The target was NADH pyrophosphatase from Bacillota.

Target sequence: MTYHELEQVELTNMCAIIDKKTHKVLVQERKKSWTGIAFPGGHLEKGEALVPSTIREIKEETGLDITNLKLCGVKDWFEPEKNRRYMVFLYSTTEFSGQLINETDEGKVFWQDINQLANLNLASSFLEMADMMLHSTYSEFVYEIDGEHWEKKFY

Starting minibinder sequence: DEDQAVTEALLNLGDEAGPEKDKAKLEAVKSRAQNLYAKMGNGKKMSAAVRKLYARVMKLIDRKLAQ

The predicted pose of the binder on its target:
Amino acid sequence: MTYHELEQVELTNMCAIIDKKTHKVLVQERKKSWTGIAFPGGHLEKGEALVPSTIREIKEETGLDITNLKLCGVKDWFEPEKNRRYMVFLYSTTEFSGQLINETDEGKVFWQDINQLANLNLASSFLEMADMMLHSTYSEFVYEIDGEHWEKKFY
Amino acid sequence: DEDQAVTEALLNLGDEAGPEKDKAKLEAVKSRAQNLYAKMGNGKKMSAAVRKLYARVMKLIDRKLAQ
Repeated sequence: MTYHELEQVELTNMCAIIDKKTHKVLVQERKKSWTGIAFPGGHLEKGEALVPSTIREIKEETGLDITNLKLCGVKDWFEPEKNRRYMVFLYSTTEFSGQLINETDEGKVFWQDINQLANLNLASSFLEMADMMLHSTYSEFVYEIDGEHWEKKFY
Repeated sequence: DEDQAVTEALLNLGDEAGPEKDKAKLEAVKSRAQNLYAKMGNGKKMSAAVRKLYARVMKLIDRKLAQ
């Protein structure tokens, strides 16, 4: 029997909620950070499954009930300085209901025209990630770190 | 979370600097990294891990500028 060495992993999610009728996607502007606009999402709780955690985070942050989530890919990388992998499971859906809570202590959520995303003050790498979630371009967005060198890769 | 956002910003700056050969563009990347560091209380708002990443990004840029 061969042991497989365990790796520490921080598990998170994000969801692009798409209103096909208006060609808009739901985005979040955070109040407490300079990070810019991002898709809503958050951390998995201990023992929590991926899709349920995403549905829970979206309900908490936006008030919306979402269903029929599609896994668009992952954004991930190993951080040597933290000795752990950071993973973001990227989901999308066009099926939502309920009443939007457009502002919380964490920030403001609003519907944004997909063709106008580039006009916003965006979080780092947002547009590359958005392409995966909105246009099914790639399965993985990773920072590959090798000693003194690293780069963004898409697979 | 702000620590992770700064981490990603630094990773993107390193990625931008890696293939870049134009010294004026490398100086601009360096300035952006230094501005981020200043915004983070000159490192005081960064975790130890993030400060180490910042140092690695700066080392990369300085080595390329010396070429």

Every structure and every change in binding described here was predicted by computation, and none was measured.

## Trial 1: L60->K

The binder with L60->K was predicted to match the incumbent, our best design so far, which at this point was the starting sequence. Leucine 60, in the binder's third helix, had only grazed the target's E148, while lysine lay against the target's W150. Binder E8 also picked up contact with target Y143. These added contacts brought no evident benefit, and the leucine stayed.

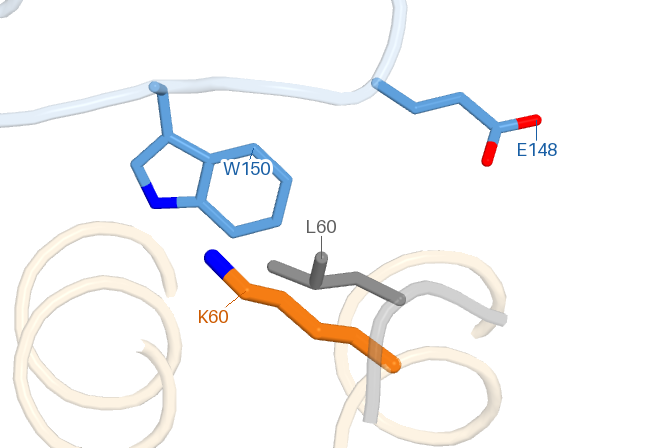
L60->K near target E148 and W150, with the old side chain gray, the new one orange and target residues blue. Each close-up shows one of several predicted models, with close polar atoms joined by dashes; some don't hold up in repeat predictions, and the text doesn't count them.

## Trial 2: E2->L/Q4->F

With E2->L/Q4->F applied, binding was presumably reduced relative to the incumbent. Early in the binder's first helix, E2 had rested on target W34 and hydrogen-bonded to it, while Q4 had bonded to target R84 and leaned on Y86. The variant could not be placed reliably on the target. Neither new side chain could form those hydrogen bonds, which may explain the loss, but we could not separate the two swaps. Both were dropped.

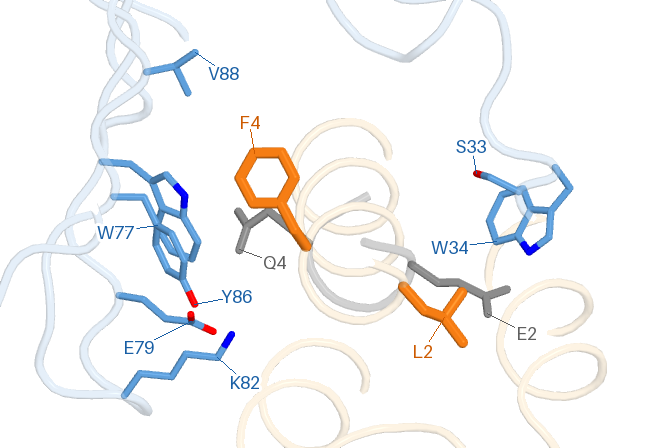
E2->L/Q4->F, with target residues including W34, W77 and Y86.

## Trial 3: D3->E

Predicted binding strength for the D3->E variant seemed level with the incumbent. Aspartate 3, in helix 1, had formed a salt bridge with the target's K82. Glutamate, with the same charge and one more carbon, only brushed that lysine. The bridge therefore appeared to contribute little, and the aspartate remained.

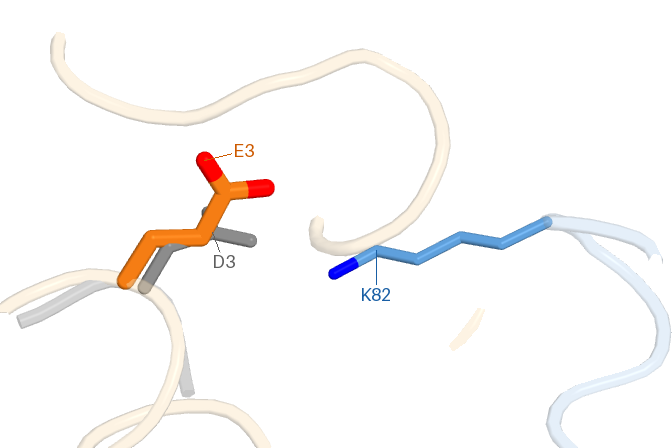
D3->E beside target K82.

## Trial 4: T7->R

T7->R yielded what was modelled as a far looser binder than the incumbent, and it was discarded. The small threonine in helix 1 had sat just within reach of target W77, E79 and K82. With arginine there was no trustworthy arrangement of the complex to inspect. One possibility is that a long, positive side chain crowded this spot or was repelled by the target's lysine.

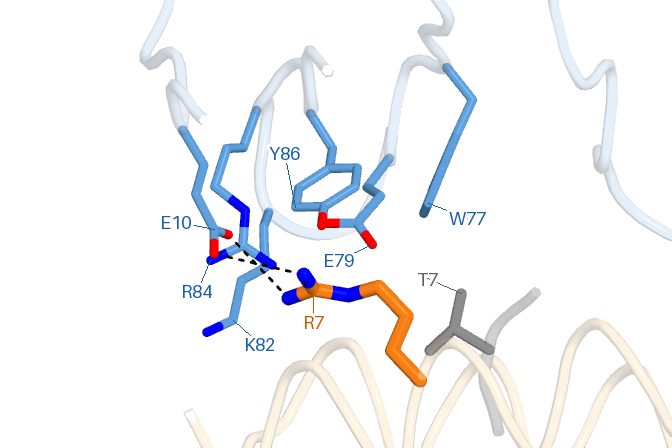
T7->R among target residues including W77, E79, K82 and R84.

## Trial 5: D15->Y/L53->N

Under D15->Y/L53->N, computed affinity held steady, so the incumbent stood. In helix 1, D15 had contacted target E151 and K152 and hydrogen-bonded to the K152 backbone. Tyrosine gave up that bond but extended the contact to target W150. In helix 3, L53 had skimmed target E81, and asparagine skimmed E79 and W150 as well.

Elsewhere, binder K52 gained a salt bridge to target E81, and binder L11 lost a backbone hydrogen bond with W150. Gains and losses may have cancelled.

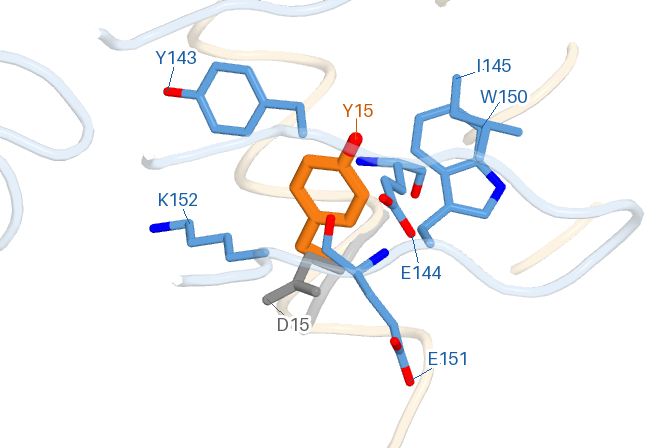
D15->Y, with target residues including W150, E151 and K152.

## Trial 6: R56->Q

The binder with R56->Q underperformed the incumbent in the predictions. From helix 3, arginine had made a salt bridge with target E81 and a hydrogen bond to the backbone of target G147. Glutamine, shorter and uncharged, probably could not do both jobs, although the variant's position on the target was too uncertain to confirm that. The arginine was kept.

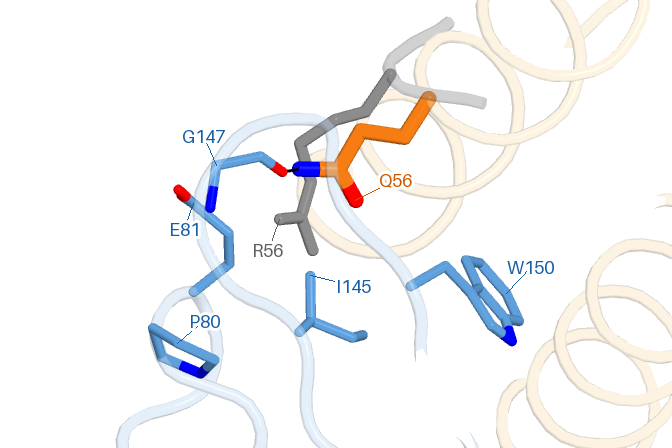
R56->Q, with target residues including E81, G147 and W150.

## Trial 7: E8->D

With E8->D applied, binding was expected to be maintained. Both acids reached from helix 1 to form a salt bridge with target K75. The shorter aspartate traded contact with target W77 for a hydrogen bond to target Y143, and binder M40 met target W34. Keeping the charge pair may have been enough to preserve the result. The incumbent retained E8.

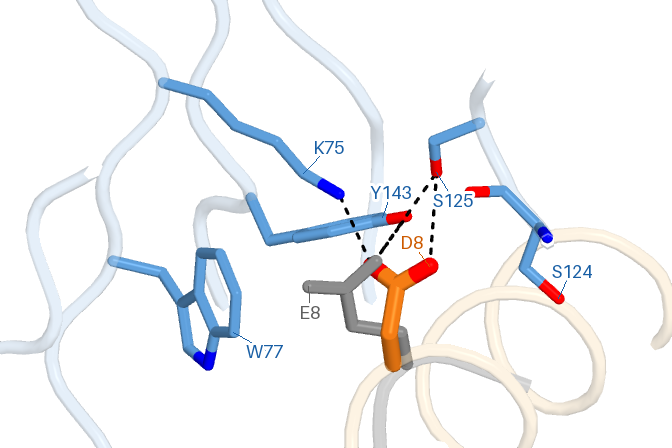
E8->D, with target residues including K75, W77 and Y143.

## Trial 8: D15->V

Modelled binding strength for the D15->V variant was far higher than for the incumbent, which it replaced. Valine lost the aspartate's hydrogen bond to the target's K152 backbone, but it nestled against W150 as well as E151 and K152. Binder L60 also settled onto target E148, while the hydrogen bonds from binder Q4 to target R84 and binder L11 to target W150 disappeared.

Why might fewer hydrogen bonds do better? Burying a carboxylate means stripping away its water, so a compact nonpolar group plausibly suited the tryptophan's surroundings. Tyrosine had reached the same residues without a gain, perhaps because of its bulk or the accompanying L53->N.

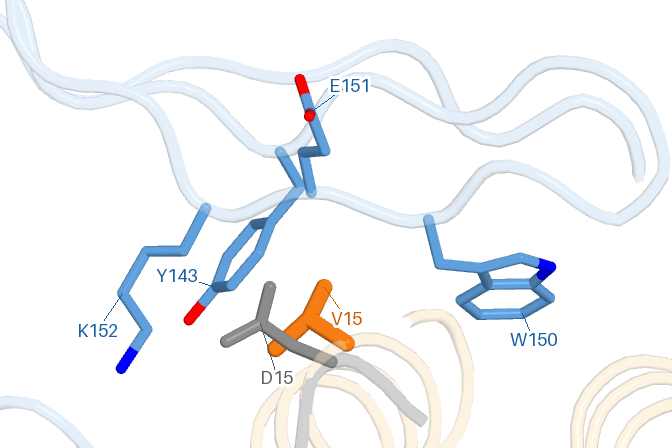
D15->V beside target Y143, W150, E151 and K152.

## Trial 9: D3->W

D3->W, applied to the new incumbent, yielded a binder predicted to be equivalent, and it was not adopted. The salt bridge to target K82 vanished, and tryptophan found no lasting partner. Binder Q4 regained its bond to target R84, while binder K39 lost contact with target W34. For a second time, the bridge at position 3 looked dispensable.

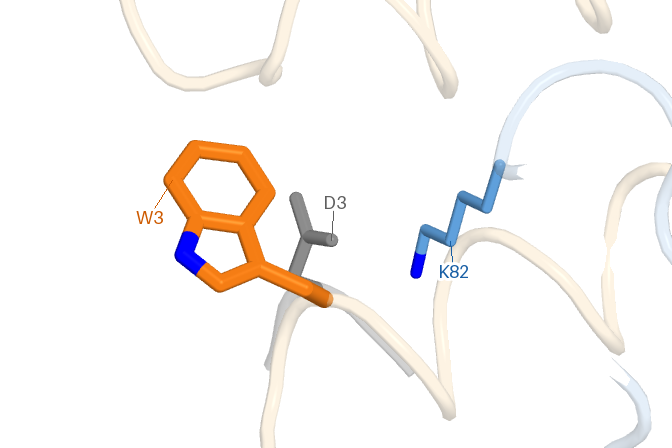
D3->W near target K82.

## Trial 10: A49->W

Under A49->W, predicted affinity stayed about where it was. Alanine in helix 3 already lay against target E81 and K82, and the much larger tryptophan reached the same pair. In helix 1, binder E8 gained contacts with target Y143 and binder L11 with target W150, while binder N12 lost its packing against Y143. The bulk seemed tolerated without being useful, and alanine stayed.

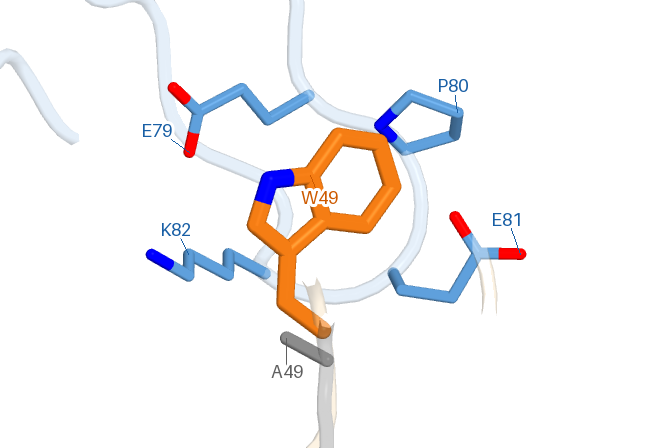
A49->W beside target E79, P80, E81 and K82.

## Trial 11: G14->F/V15->E

The binder with G14->F/V15->E was computed to fall short of the incumbent. In helix 1, glycine had hardly reached target W150, whereas phenylalanine spread across E148, H149 and W150. Glutamate kept the valine's contacts with target W150 and K152 but lost E151. Binder V57 and L60 both came off W150, although L11 gained contact with it.

Returning an acid to position 15 may have undone the valine's benefit, or the phenylalanine may have displaced helix 3. The pair could not tell us which, and neither swap was kept.

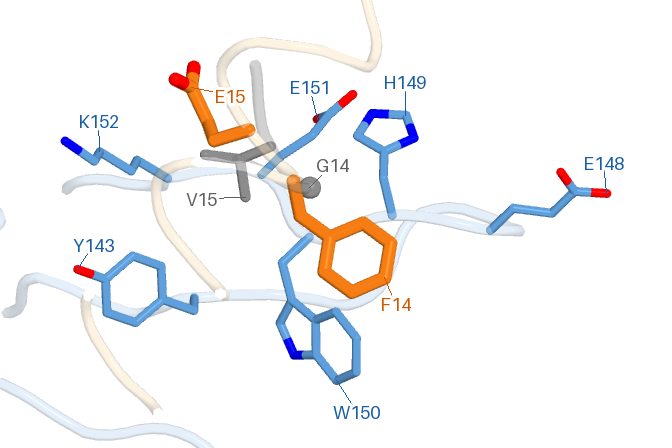
G14->F/V15->E, with target residues including E148, H149, W150 and K152.

## Trial 12: N12->H

With N12->H applied, modelled binding was essentially unchanged. Asparagine, midway along helix 1, had hydrogen-bonded to target S125, Y143 and K152. Histidine kept only the S125 bond and rested against target S124, while binder V15 gained contact with Y143. New packing may have offset the lost bonds. The incumbent stood.

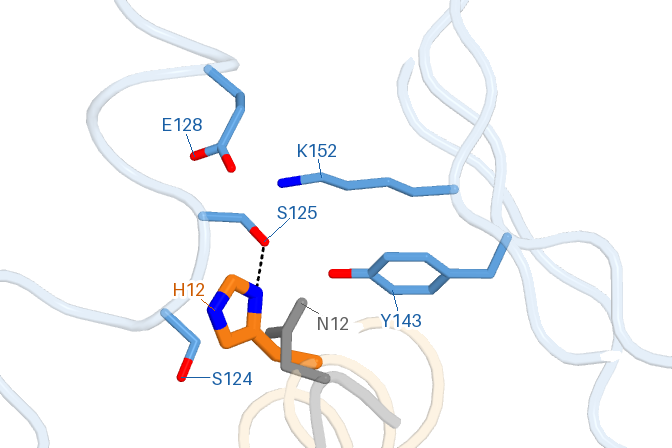
N12->H, with target residues including S124, S125, Y143 and K152.

## Trial 13: T7->N/L11->Q

Predicted binding for the T7->N/L11->Q variant was weaker than for the incumbent, so both helix 1 swaps were dropped. Asparagine made a hydrogen bond to target E79, where threonine had offered only glancing contact. Glutamine lay against target W77 and Y143, just as leucine had. The contacts alone did not explain the decline. A polar amide may have been a poor substitute for leucine against two aromatic rings, but that swap was not tested alone.

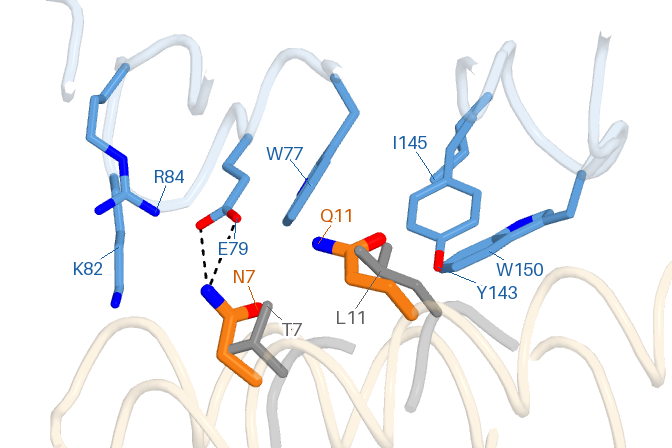
T7->N/L11->Q, with target residues including W77, E79 and Y143.

## Trial 14: N12->D/N35->D

N12->D/N35->D yielded a binder predicted to be tighter, and both swaps entered the incumbent. Aspartate 12 kept the asparagine's hydrogen bonds to target S125 and Y143, added one to the S125 backbone, and turned the bond with target K152 into a salt bridge. Binder V15 gained contact with Y143, while binder K52 left target E81.

Position 35, in helix 2, had no persistent contact with the target before or after. That made the new charge pair at position 12 the likelier explanation, though no variant isolated it.

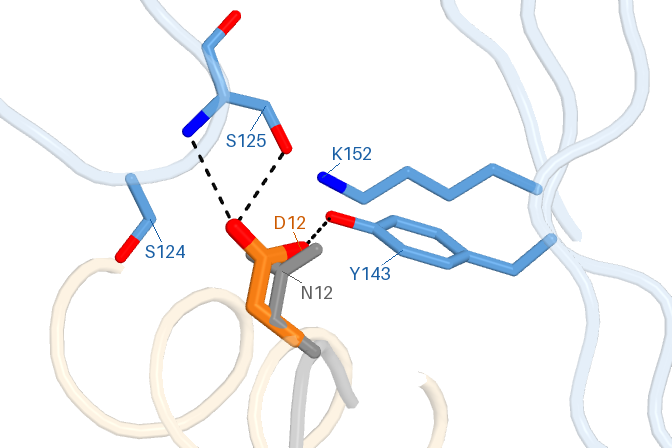
N12->D beside target S124, S125, Y143 and K152.

## Trial 15: L10->I

Under L10->I, expected affinity held level with the incumbent. Neither leucine nor isoleucine at this helix 1 position engaged the target consistently. Exchanging two similar hydrophobic residues presumably left the binding surface much as it was, and L10 remained.

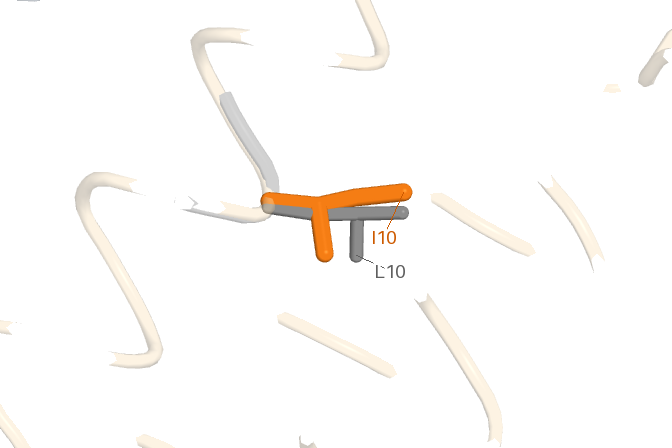
L10->I, with no target residue close enough to be drawn.

## Trial 16: G18->S

The binder with G18->S was predicted to outbind the incumbent, and it took over. Glycine, late in helix 1, had only grazed target E148. Serine hydrogen-bonded to the backbone of both target E148 and W150, and it also sat against W150. Its small hydroxyl side chain seemed to suit the gap, reaching backbone groups that glycine had left unengaged.

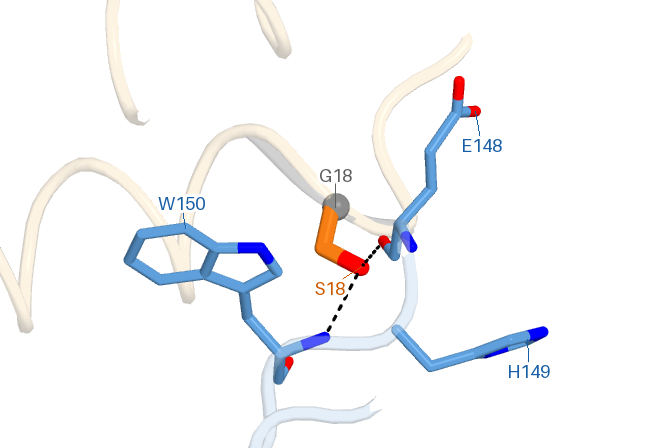
G18->S beside target E148, H149 and W150.

## Trial 17: D3->E

Computed binding strength for D3->E, now tried on the updated incumbent, seemed no different. This time glutamate preserved the salt bridge to target K82, although binder Q4 lost a hydrogen bond to that lysine and binder L53 lost contact with target E81. With or without the bridge, glutamate had shown no advantage, and D3 stayed.

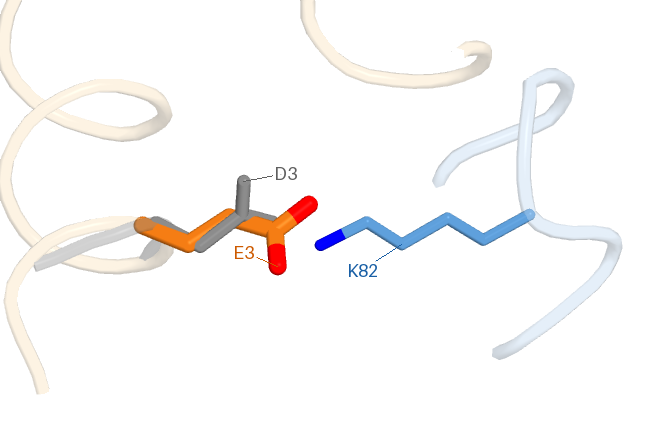
D3->E next to target K82.

## Trial 18: L36->M

L36->M gave a binder modelled as equivalent to the incumbent. From helix 2, leucine and methionine each lay against target W34, suggesting that either hydrophobic side chain could cover the ring. Binder E2 lost its packing against target K32 and W34, while binder K45 was no longer near the like charge of K32. Those changes may have balanced out, and leucine was retained.

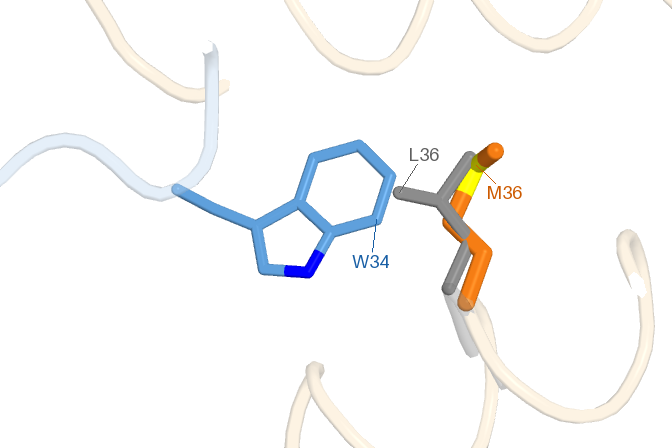
L36->M beside target W34.

## The overall best and what the target wanted

The best design carried N12->D/D15->V/G18->S/N35->D. It was predicted to bind far better than the start, with a confidently modelled interface.

Final sequence: DEDQAVTEALLDLGVEASPEKDKAKLEAVKSRAQDLYAKMGNGKKMSAAVRKLYARVMKLIDRKLAQ

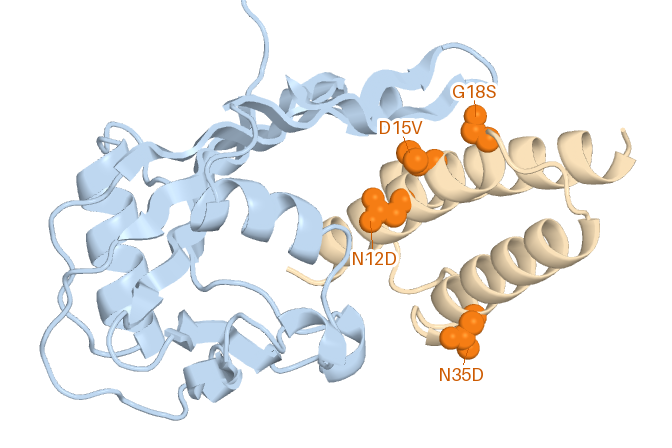
The whole final complex, with the target pale blue, the binder pale orange and side chains that differ from the start as orange spheres.

The predictions favored a binder whose first helix matched the target surface around Y143, W150 and K152. The clearest preferences were a compact hydrophobic valine at binder position 15 and a small hydrogen-bonding serine at 18, each supported by a single swap. Paired swaps suggested, less firmly, an aspartate at 12 facing target S125 and K152, and a nonpolar residue at 11 against target W77 and Y143.

From helix 3, the predictions favored keeping arginine at 56 opposite target E81. Either acid served at binder position 8 beside target K75, and either leucine or methionine at 36 against target W34. Binder positions 3, 10, 49 and 60 tolerated the swaps tried without a gain.

They argued most strongly against arginine at binder position 7, and also against an acid at 15, glutamine at 56, and replacing the polar residues at 2 and 4 together with hydrophobic ones. Extra bulk or extra contacts alone were not enough: the favored side chains appeared to fit both the space and the chemistry of the patch they faced.